Client: The target is a barstar (barnase inhibitor) domain-containing protein from Ruminococcus, and the binder is a nanobody, each numbered straight along its chain.
Target sequence: MSVTLGIYKGKDYNSGEFVNDVPVSFQRVWNKVWNQALKECKIQIFVDCHYFSIKQIPKVLEELDRIYEWVQINGSEDTEYVLWRIHEQLKPFLIQFYKEHKYEDYWFDLG
Starting binder sequence: DVQLVESGGGLVQPGGSLRLSCAASESIASIYVIAWYRQGPGEQRELVAVIFSSGRAFYADSVKGRFTISRDNAKNMVYLLMSNLRPEDTAVYYCNRNDNDPWGQGTQVTVSS

In silico complex, binder last:
Amino acid sequence: MSVTLGIYKGKDYNSGEFVNDVPVSFQRVWNKVWNQALKECKIQIFVDCHYFSIKQIPKVLEELDRIYEWVQINGSEDTEYVLWRIHEQLKPFLIQFYKEHKYEDYWFDLG
Amino acid sequence: DVQLVESGGGLVQPGGSLRLSCAASESIASIYVIAWYRQGPGEQRELVAVIFSSGRAFYADSVKGRFTISRDNAKNMVYLLMSNLRPEDTAVYYCNRNDNDPWGQGTQVTVSS
């Protein structure tokens, strides 16, 4: 239905306790726009079926900036939606979460 | 700084319709985006529909073709017209500008025979 960022607290994948989901995109827009952006921008961490640690959030923010710039040019009718998801929702959440929790063990599951 | 208050929920049979209302404490003409979210029993909150100041609207796949989001700047309202309702649409519905902003009380929609 839609793509979300799952948040888990714990030192490893098997012992992590689910905390919350953060919406990323409607599935249609993910399939149509994000997948192309991920491929063309050579995104390494913020990709489907991957886990990343809280320590990687600064790099994820840089990747989201590259996706943002790509979508401004190539997003077509979905540009407004994707830019809103990145700039007004996902990035502010990740910045604040990192600020509050960077010394704790968290990891994230994009799916 | 802007308060959004949801209303219009209720009990409806499958196939029925409801219109939810989102009343703003300030003019919505200056608000770039307003969105409807929902949270079903035991579920996480999900984005359902979004409308931009341009008038463009976007929908979750599960509601596309059945739900219509609209804004009325003169009345300072955003609406969610829900048609052909299904049991899986049962949820508390929220409107908000930003998923990081405080949530209101929401309005309960229950779809049951």
């Amino acid at each position: 239905m839609s793509v979300t960022l799952g948040i888990y607290k714990g030192k490893d994948y098997n012992s992590g306790e689910f905390v919350n989901d953060v919406p990323v995109s409607f599935q249609r827009v993910w399939n149509k726009v994000w997948n192309q952006a991920l491929k063309e921008c050579k995104i390494q961490i913020f990709v489907d079926c991957h886990y990343f640690s809280i320590k990687q959030i600064p790099k994820v923010l840089e990747e989201l900036d590259r996706i943002y710039e790509w979508v401004q040019i190539n997003g077509s009718e979905d540009t407004e939606y994707v830019l809103w998801r990145i700039h007004e929702q996902l990035k502010p959440f990740l910045i604040q979460f990192y600020k509050e929790h960077k010394y704790e063990d968290y990891w994230f599951d994009l799916g | 700084d802007v308060q959004l208050v949801e209303s219009g929920g209720g009990l409806v049979q499958p196939g029925g319709s409801l219109r939810l209302s989102c009343a703003a404490s300030e003019s919505i003409a200056s608000i770039y985006v307003i969105a409807w979210y929902r949270q079903g029993p035991g579920e996480q909150r999900e984005l359902v529909a979004v409308i931009f100041s341009s008038g463009r609207a976007f929908y979750a796949d599960s509601v596309k073709g059945r739900f219509t989001i609209s804004r009325d700047n003169a009345k300072n309202m955003v609406y969610l017209l829900m048609s052909n309702l299904r049991p899986e649409d049962t949820a508390v519905y929220y409107c908000n500008r930003n998923d990081n902003d405080p949530w209101g009380q929401g309005t309960q929609v229950t779809v049951s025979s």

Consultant: Every structure, contact and ranking here is computed, not measured, and any of them may be wrong.

Client: Step 1 is F58->R, in CDR2. What happens?

Consultant: It ranks far lower than the template, which stays as it is. In the template, F58 lies against the target's F26 and Y81. With R58, the model no longer settles on a way for the two proteins to meet, so there are no new contacts to read. A likely reason is charge: the target's own R28 is close by, and a second positive group there would be unwelcome.

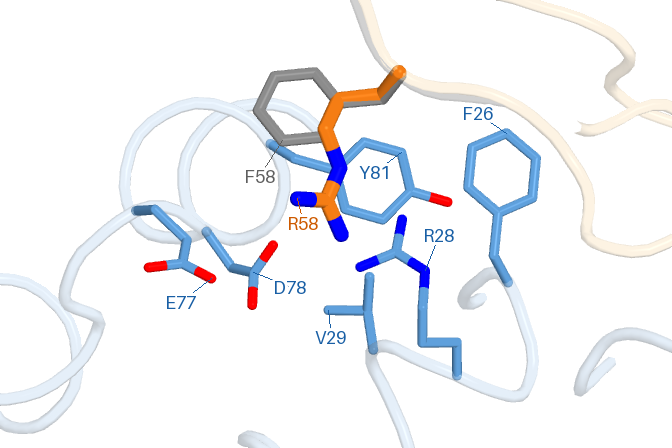
Close-up of F58->R laid onto the earlier design's pose, with the old side chain in gray, the new one in orange and the target's F26, R28, V29, E77, D78 and Y81 in blue. In every panel, a dashed line is a polar contact in that particular model; only those that persist from model to model count as bonds in the text.

Client: Step 2 makes two mutations, Y32->N in CDR1 and F58->N in CDR2. How do they do together?

Consultant: The pair is superior by the score, and both mutations join the template. Y32 had a hydrogen bond to the target's E80, while N32 holds nothing steadily. F58 gave only nonpolar contact with F26 and Y81; N58 keeps Y81 and adds a hydrogen bond to D78. Nearby, the binder's R56 now rests on E77, though framework Q44 loses its contact with D21. Perhaps a polar, uncharged side chain suits the spot beside D78, but the two mutations were never separated.

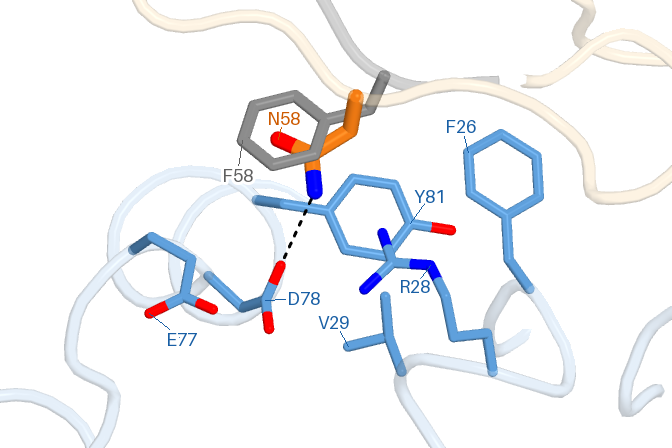
Close-up of F58->N, with the target's F26, R28, V29, E77, D78 and Y81.

Client: Step 3 stays in CDR2, with F52->L and Y59->F. Does the template change?

Consultant: No, the modelled interface deteriorates badly. F52 sits on the target's E80, Y81 and W84, whereas Y59 only grazes F26. Once both are changed, the binder's placement becomes uncertain. Leucine is greasy too but has no aromatic ring, which may matter against Y81 and W84. This step alone can't say which mutation does the harm.

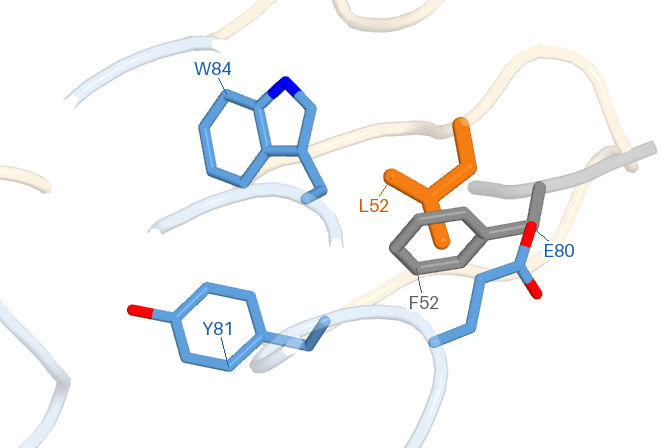
Close-up of F52->L, with the target's E80, Y81 and W84.

Client: Step 4 is R56->W with Y59->I, both in CDR2. Is that favorable?

Consultant: It is computed to be strongly unfavorable, and the template is kept. R56 lies along the target's E77, a natural partner for a positive charge, and Y59 has its slight touch on F26. The variant has no dependable placement, so its contacts are unknown. Tryptophan gives up the charge facing E77, which may contribute, but the blame can't be divided between the two mutations.

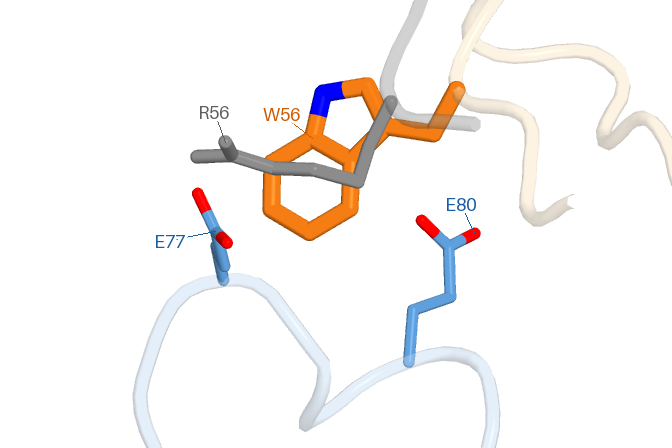
Close-up of R56->W, with the target's E77 and E80.

Client: Step 5 is a single mutation in CDR1, V33->L. What does one more carbon do?

Consultant: The variant is far inferior by the score, so V33 remains. Both V33 and L33 rest on the target's W84, so the direct contact survives. What goes missing is next door: the binder's V50 no longer touches W84. The larger side chain may be crowding its neighbour out.

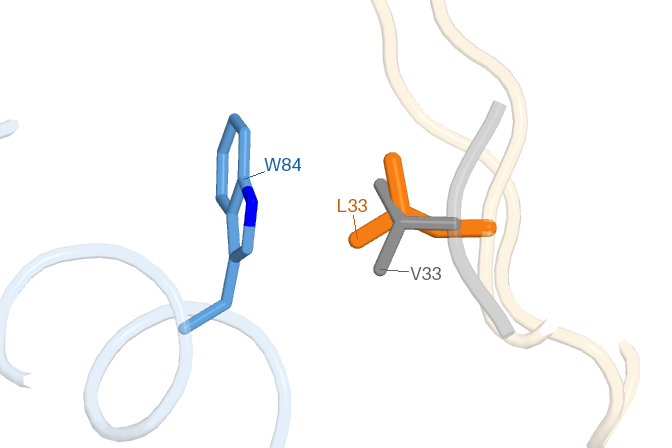
Close-up of V33->L, with the target's W84.

Client: Step 6 returns to CDR2 with R56->P and Y59->F. Better or worse?

Consultant: Worse: the pair ranks lower, and neither mutation is kept. R56 had solid contact with the target's E77, but P56 makes only faint contact with E77 and E80. F59 brushes F26, as Y59 did, and now R28 as well. Proline's side chain offers those two acids neither a charge nor a hydrogen bond, which may explain the loss if position 56 is the cause.

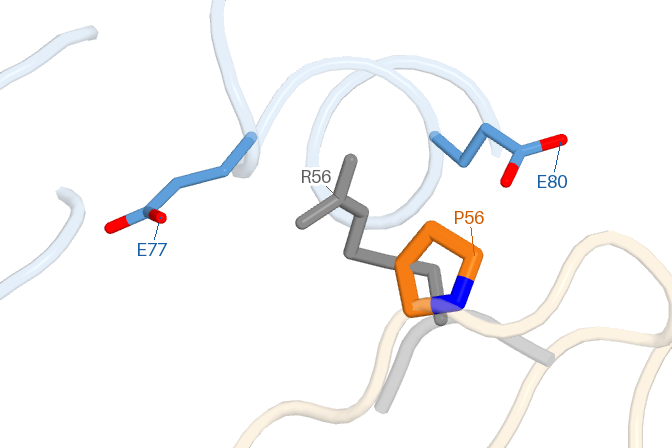
Close-up of R56->P, with the target's E77 and E80.

Client: Step 7 is F52->S, alone. How does the template compare?

Consultant: The template is far superior by the score. F52 covers the target's E80, Y81 and W84; with S52 the prediction gives no reliable arrangement. Serine is small and polar, so it probably can't replace a large nonpolar surface against two aromatic residues.

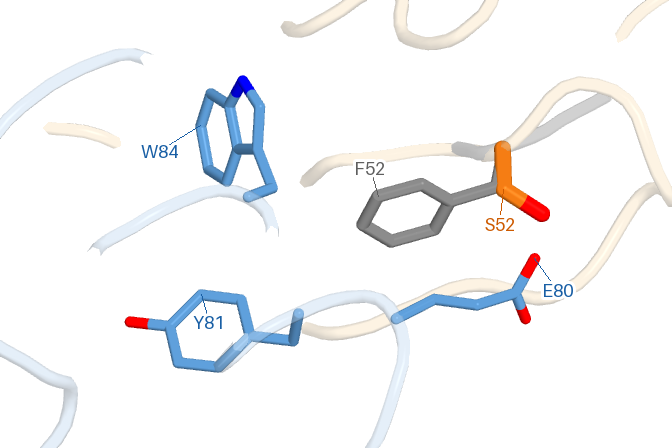
Close-up of F52->S laid onto the earlier design's pose, with the target's E80, Y81 and W84.

Client: Step 8 combines V33->I in CDR1 with Y59->Q in CDR2. Where does it land?

Consultant: Below the template, which is unchanged. I33 still sits on the target's W84, as V33 does. Q59 trades a light touch on F26 for a hydrogen bond from its backbone to R28. That looks like a gain on paper, yet the modelled interface deteriorates. Added bulk at position 33 is a possible reason, as with leucine, but the contacts don't show it directly.

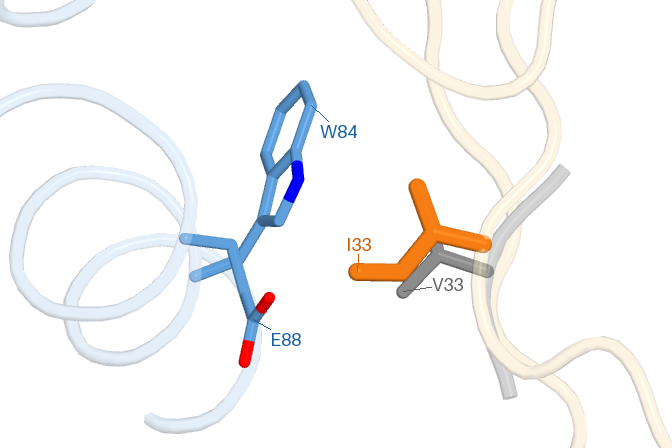
Close-up of V33->I, with the target's W84 and E88.

Client: Step 9 tests Y59->F by itself. Does it matter?

Consultant: Hardly: it ranks level with the template, and Y59 stays. Y59 grazes the target's F26; F59 does the same and also skims R28. Losing the hydroxyl seems to cost nothing, which fits its having no contact of its own. The result also sheds light on steps 3 and 6, where this mutation was a passenger on the same template: the losses there probably belong to F52->L and R56->P.

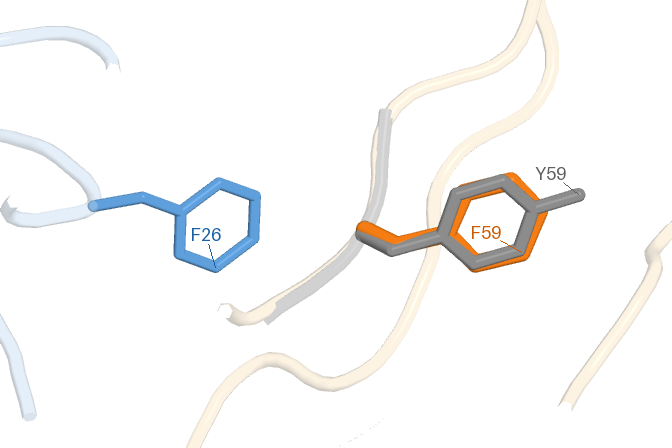
Close-up of Y59->F, with the target's F26.

Client: Step 10 pairs V33->A in CDR1 with R56->N in CDR2. What is the verdict?

Consultant: The modelled interface improves, and the template takes on both. A33 is smaller than V33 but still meets the target's W84. R56 leaned on E77; N56 instead makes a hydrogen bond to E80. The binder's N58 also gains a hydrogen bond to R28. A plausible reading is that position 33 prefers little bulk and position 56 a compact polar group, though the pair can't show how much each adds.

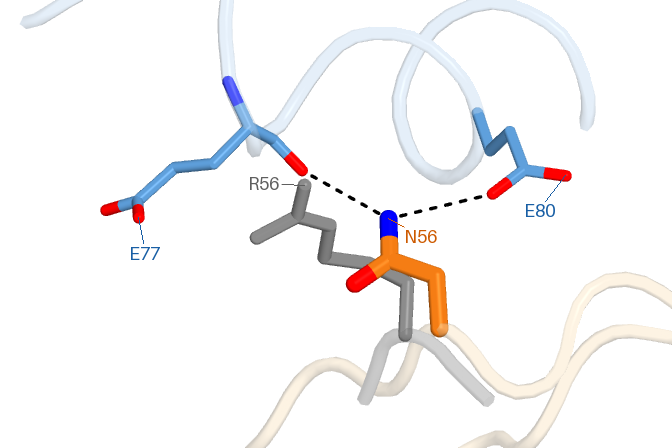
Close-up of R56->N, with the target's E77 and E80.

Client: Step 11 changes F52->H and N58->F, both in CDR2. Can position 58 go back to phenylalanine?

Consultant: Not in this company: the pair ranks far lower, and the template stands. F52 rests on the target's E80, Y81 and W84, while N58 touches F26 and Y81 and has hydrogen bonds to R28 and D78. The variant's pose can't be trusted, so no replacement contacts are known. Phenylalanine can't form N58's hydrogen bonds, and histidine is a smaller, more polar ring than the one it replaces; either could be at fault.

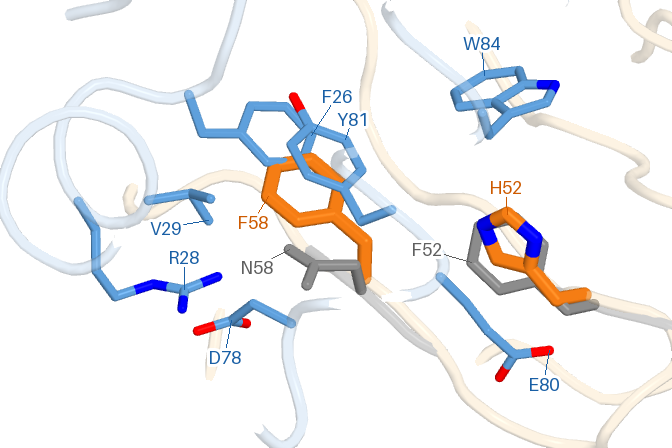
Close-up of N58->F and F52->H laid onto the earlier design's pose, with the target's F26, R28, V29, D78, E80, Y81 and W84.

Client: Step 12 is N98->G, in CDR3. What does removing that side chain do?

Consultant: It is computed to be favorable, so G98 enters the template. N98 lies against the target's Q89, and G98 merely brushes W84 and Q89. The contacts, if anything, shrink, so they don't explain the gain. All they suggest is that the asparagine side chain wasn't essential.

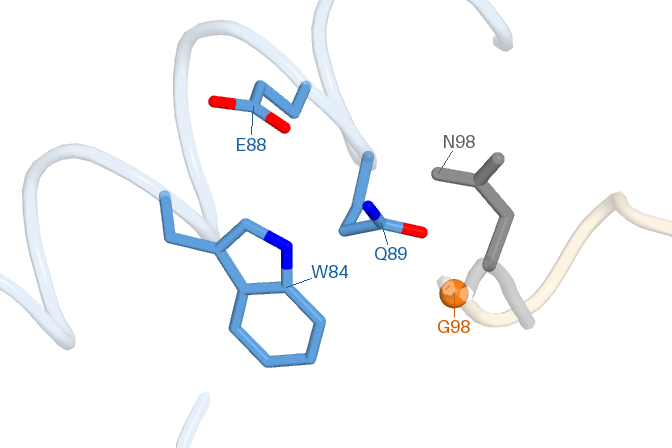
Close-up of N98->G, with the target's W84, E88 and Q89.

Client: Step 13 takes V50->M in CDR2 and D99->Y in CDR3. Does the template hold?

Consultant: It does; the variant is far inferior by the score. M50 keeps V50's contacts with the target's Y81 and W84. D99 had a salt bridge with R85, a backbone hydrogen bond to Q89 and contact with P23 and Q89. Y99 drops all of these and lies on P92 and F93 instead. Elsewhere, N32 loses a hydrogen bond to E88, A33 its contact with W84, and Y59 a backbone hydrogen bond to R28. Losing the negative charge opposite R85 is a likely factor, though methionine isn't cleared.

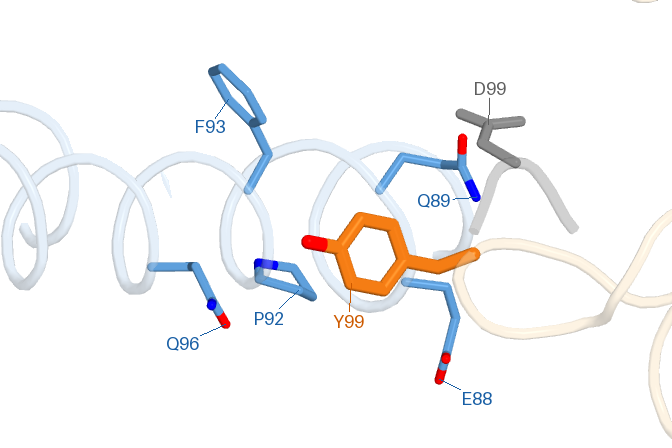
Close-up of D99->Y, the old binder laid onto the new pose, with the target's E88, Q89, P92, F93 and Q96.

Client: Step 14 is G98->P with D99->A, side by side in CDR3. How does it score?

Consultant: Lower than the template, which again is kept. P98 gains firmer contact with the target's W84, where G98 only brushed it. A99, however, holds nothing steadily, so the salt bridge with R85 and the contacts with P23 and Q89 are gone, as is N32's hydrogen bond to E88. Alanine has no charge to offer R85, which probably hurts, but proline's share is unknown.

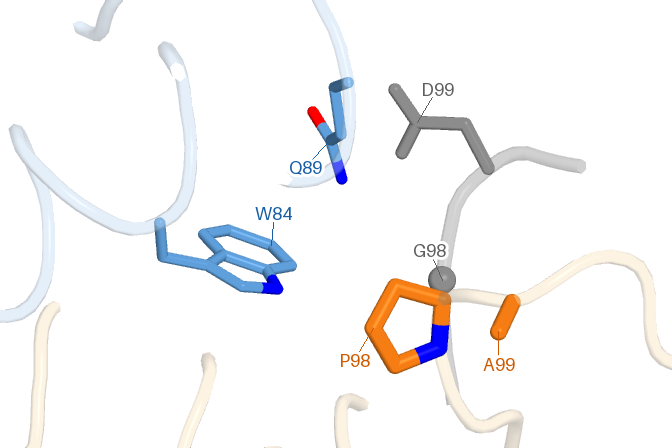
Close-up of D99->A and G98->P, the old binder laid onto the new pose, with the target's W84 and Q89.

Client: Step 15 is F52->K, alone. Could a positive charge near E80 pay off?

Consultant: Not by this prediction: it ranks far lower, and F52 stays. F52 spreads over the target's E80, Y81 and W84, and K52 leaves the model without a clear binding arrangement. Any attraction to E80 apparently doesn't make up for the lost aromatic surface.

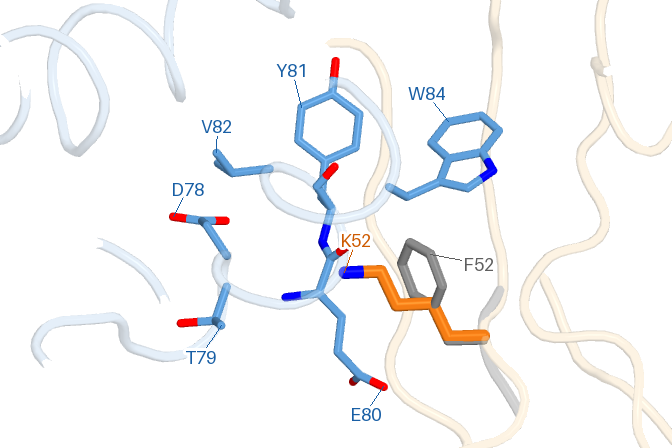
Close-up of F52->K laid onto the earlier design's pose, with the target's D78, T79, E80, Y81, V82 and W84.

Client: Step 16 is V50->W and S54->H, both in CDR2. Does more aromatic surface help?

Consultant: No, the modelled interface deteriorates sharply, and neither mutation is carried forward. V50 rests on the target's Y81 and W84, and S54 has a hydrogen bond to E80. The variant can't be placed with confidence. Both newcomers are much larger than what they replace, so crowding is a fair guess, without telling which matters more.

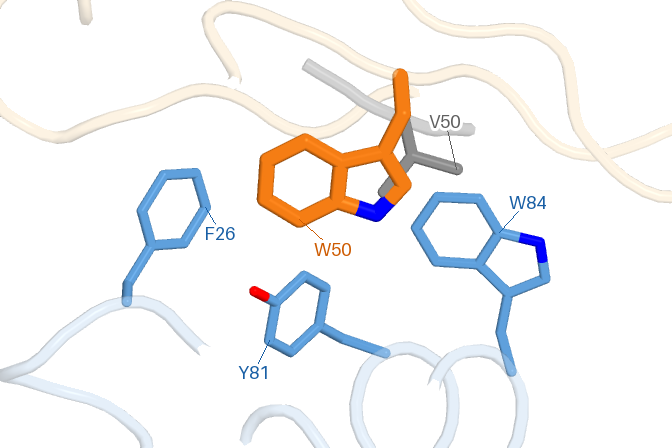
Close-up of V50->W, with the target's F26, Y81 and W84.

Client: Which design is best overall, then?

Consultant: The template left by step 12, carrying Y32->N, V33->A, R56->N, F58->N and N98->G. It ranks far higher than the starting binder.
Best design sequence: DVQLVESGGGLVQPGGSLRLSCAASESIASINAIAWYRQGPGEQRELVAVIFSSGNANYADSVKGRFTISRDNAKNMVYLLMSNLRPEDTAVYYCNRGDNDPWGQGTQVTVSS

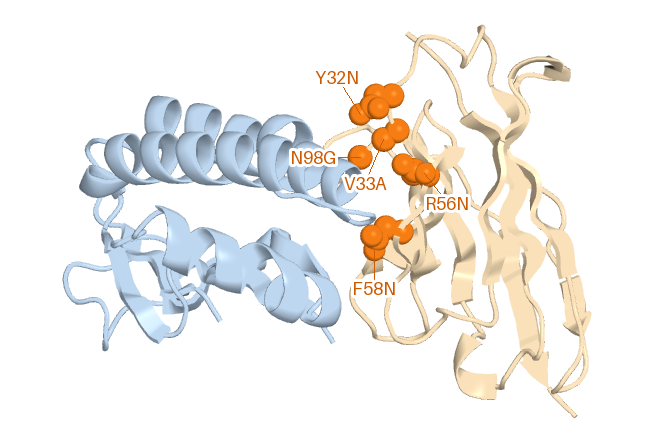
The whole final complex, with the target in pale blue, the binder in pale orange and the side chains that differ from the start as orange spheres.

Client: What does this target want from a binder?

Consultant: The predictions favor a large aromatic side chain at position 52, over the target's Y81 and W84. This is the firmest lesson: serine and lysine each failed alone, leucine failed beside a mutation that is neutral by itself, and histidine failed in a pair. Next to it, position 33 favors a small side chain against W84; leucine alone was poor, isoleucine lost in a pair, and alanine came in with a winning one. Position 50 seems to want modest size, though methionine and tryptophan were tried only alongside other changes.

Around that greasy center, the predictions favor short polar groups. N58 can reach D78 and R28, and N56 can reach E80, while S54 already does. Arginine at 58 is best avoided, with R28 so near. At position 99, keep the acid that pairs with R85; both replacements lost, though each had a partner. Position 98 tolerates glycine, for reasons the contacts don't reveal, and position 59 gives little leverage, since removing its hydroxyl changed nothing.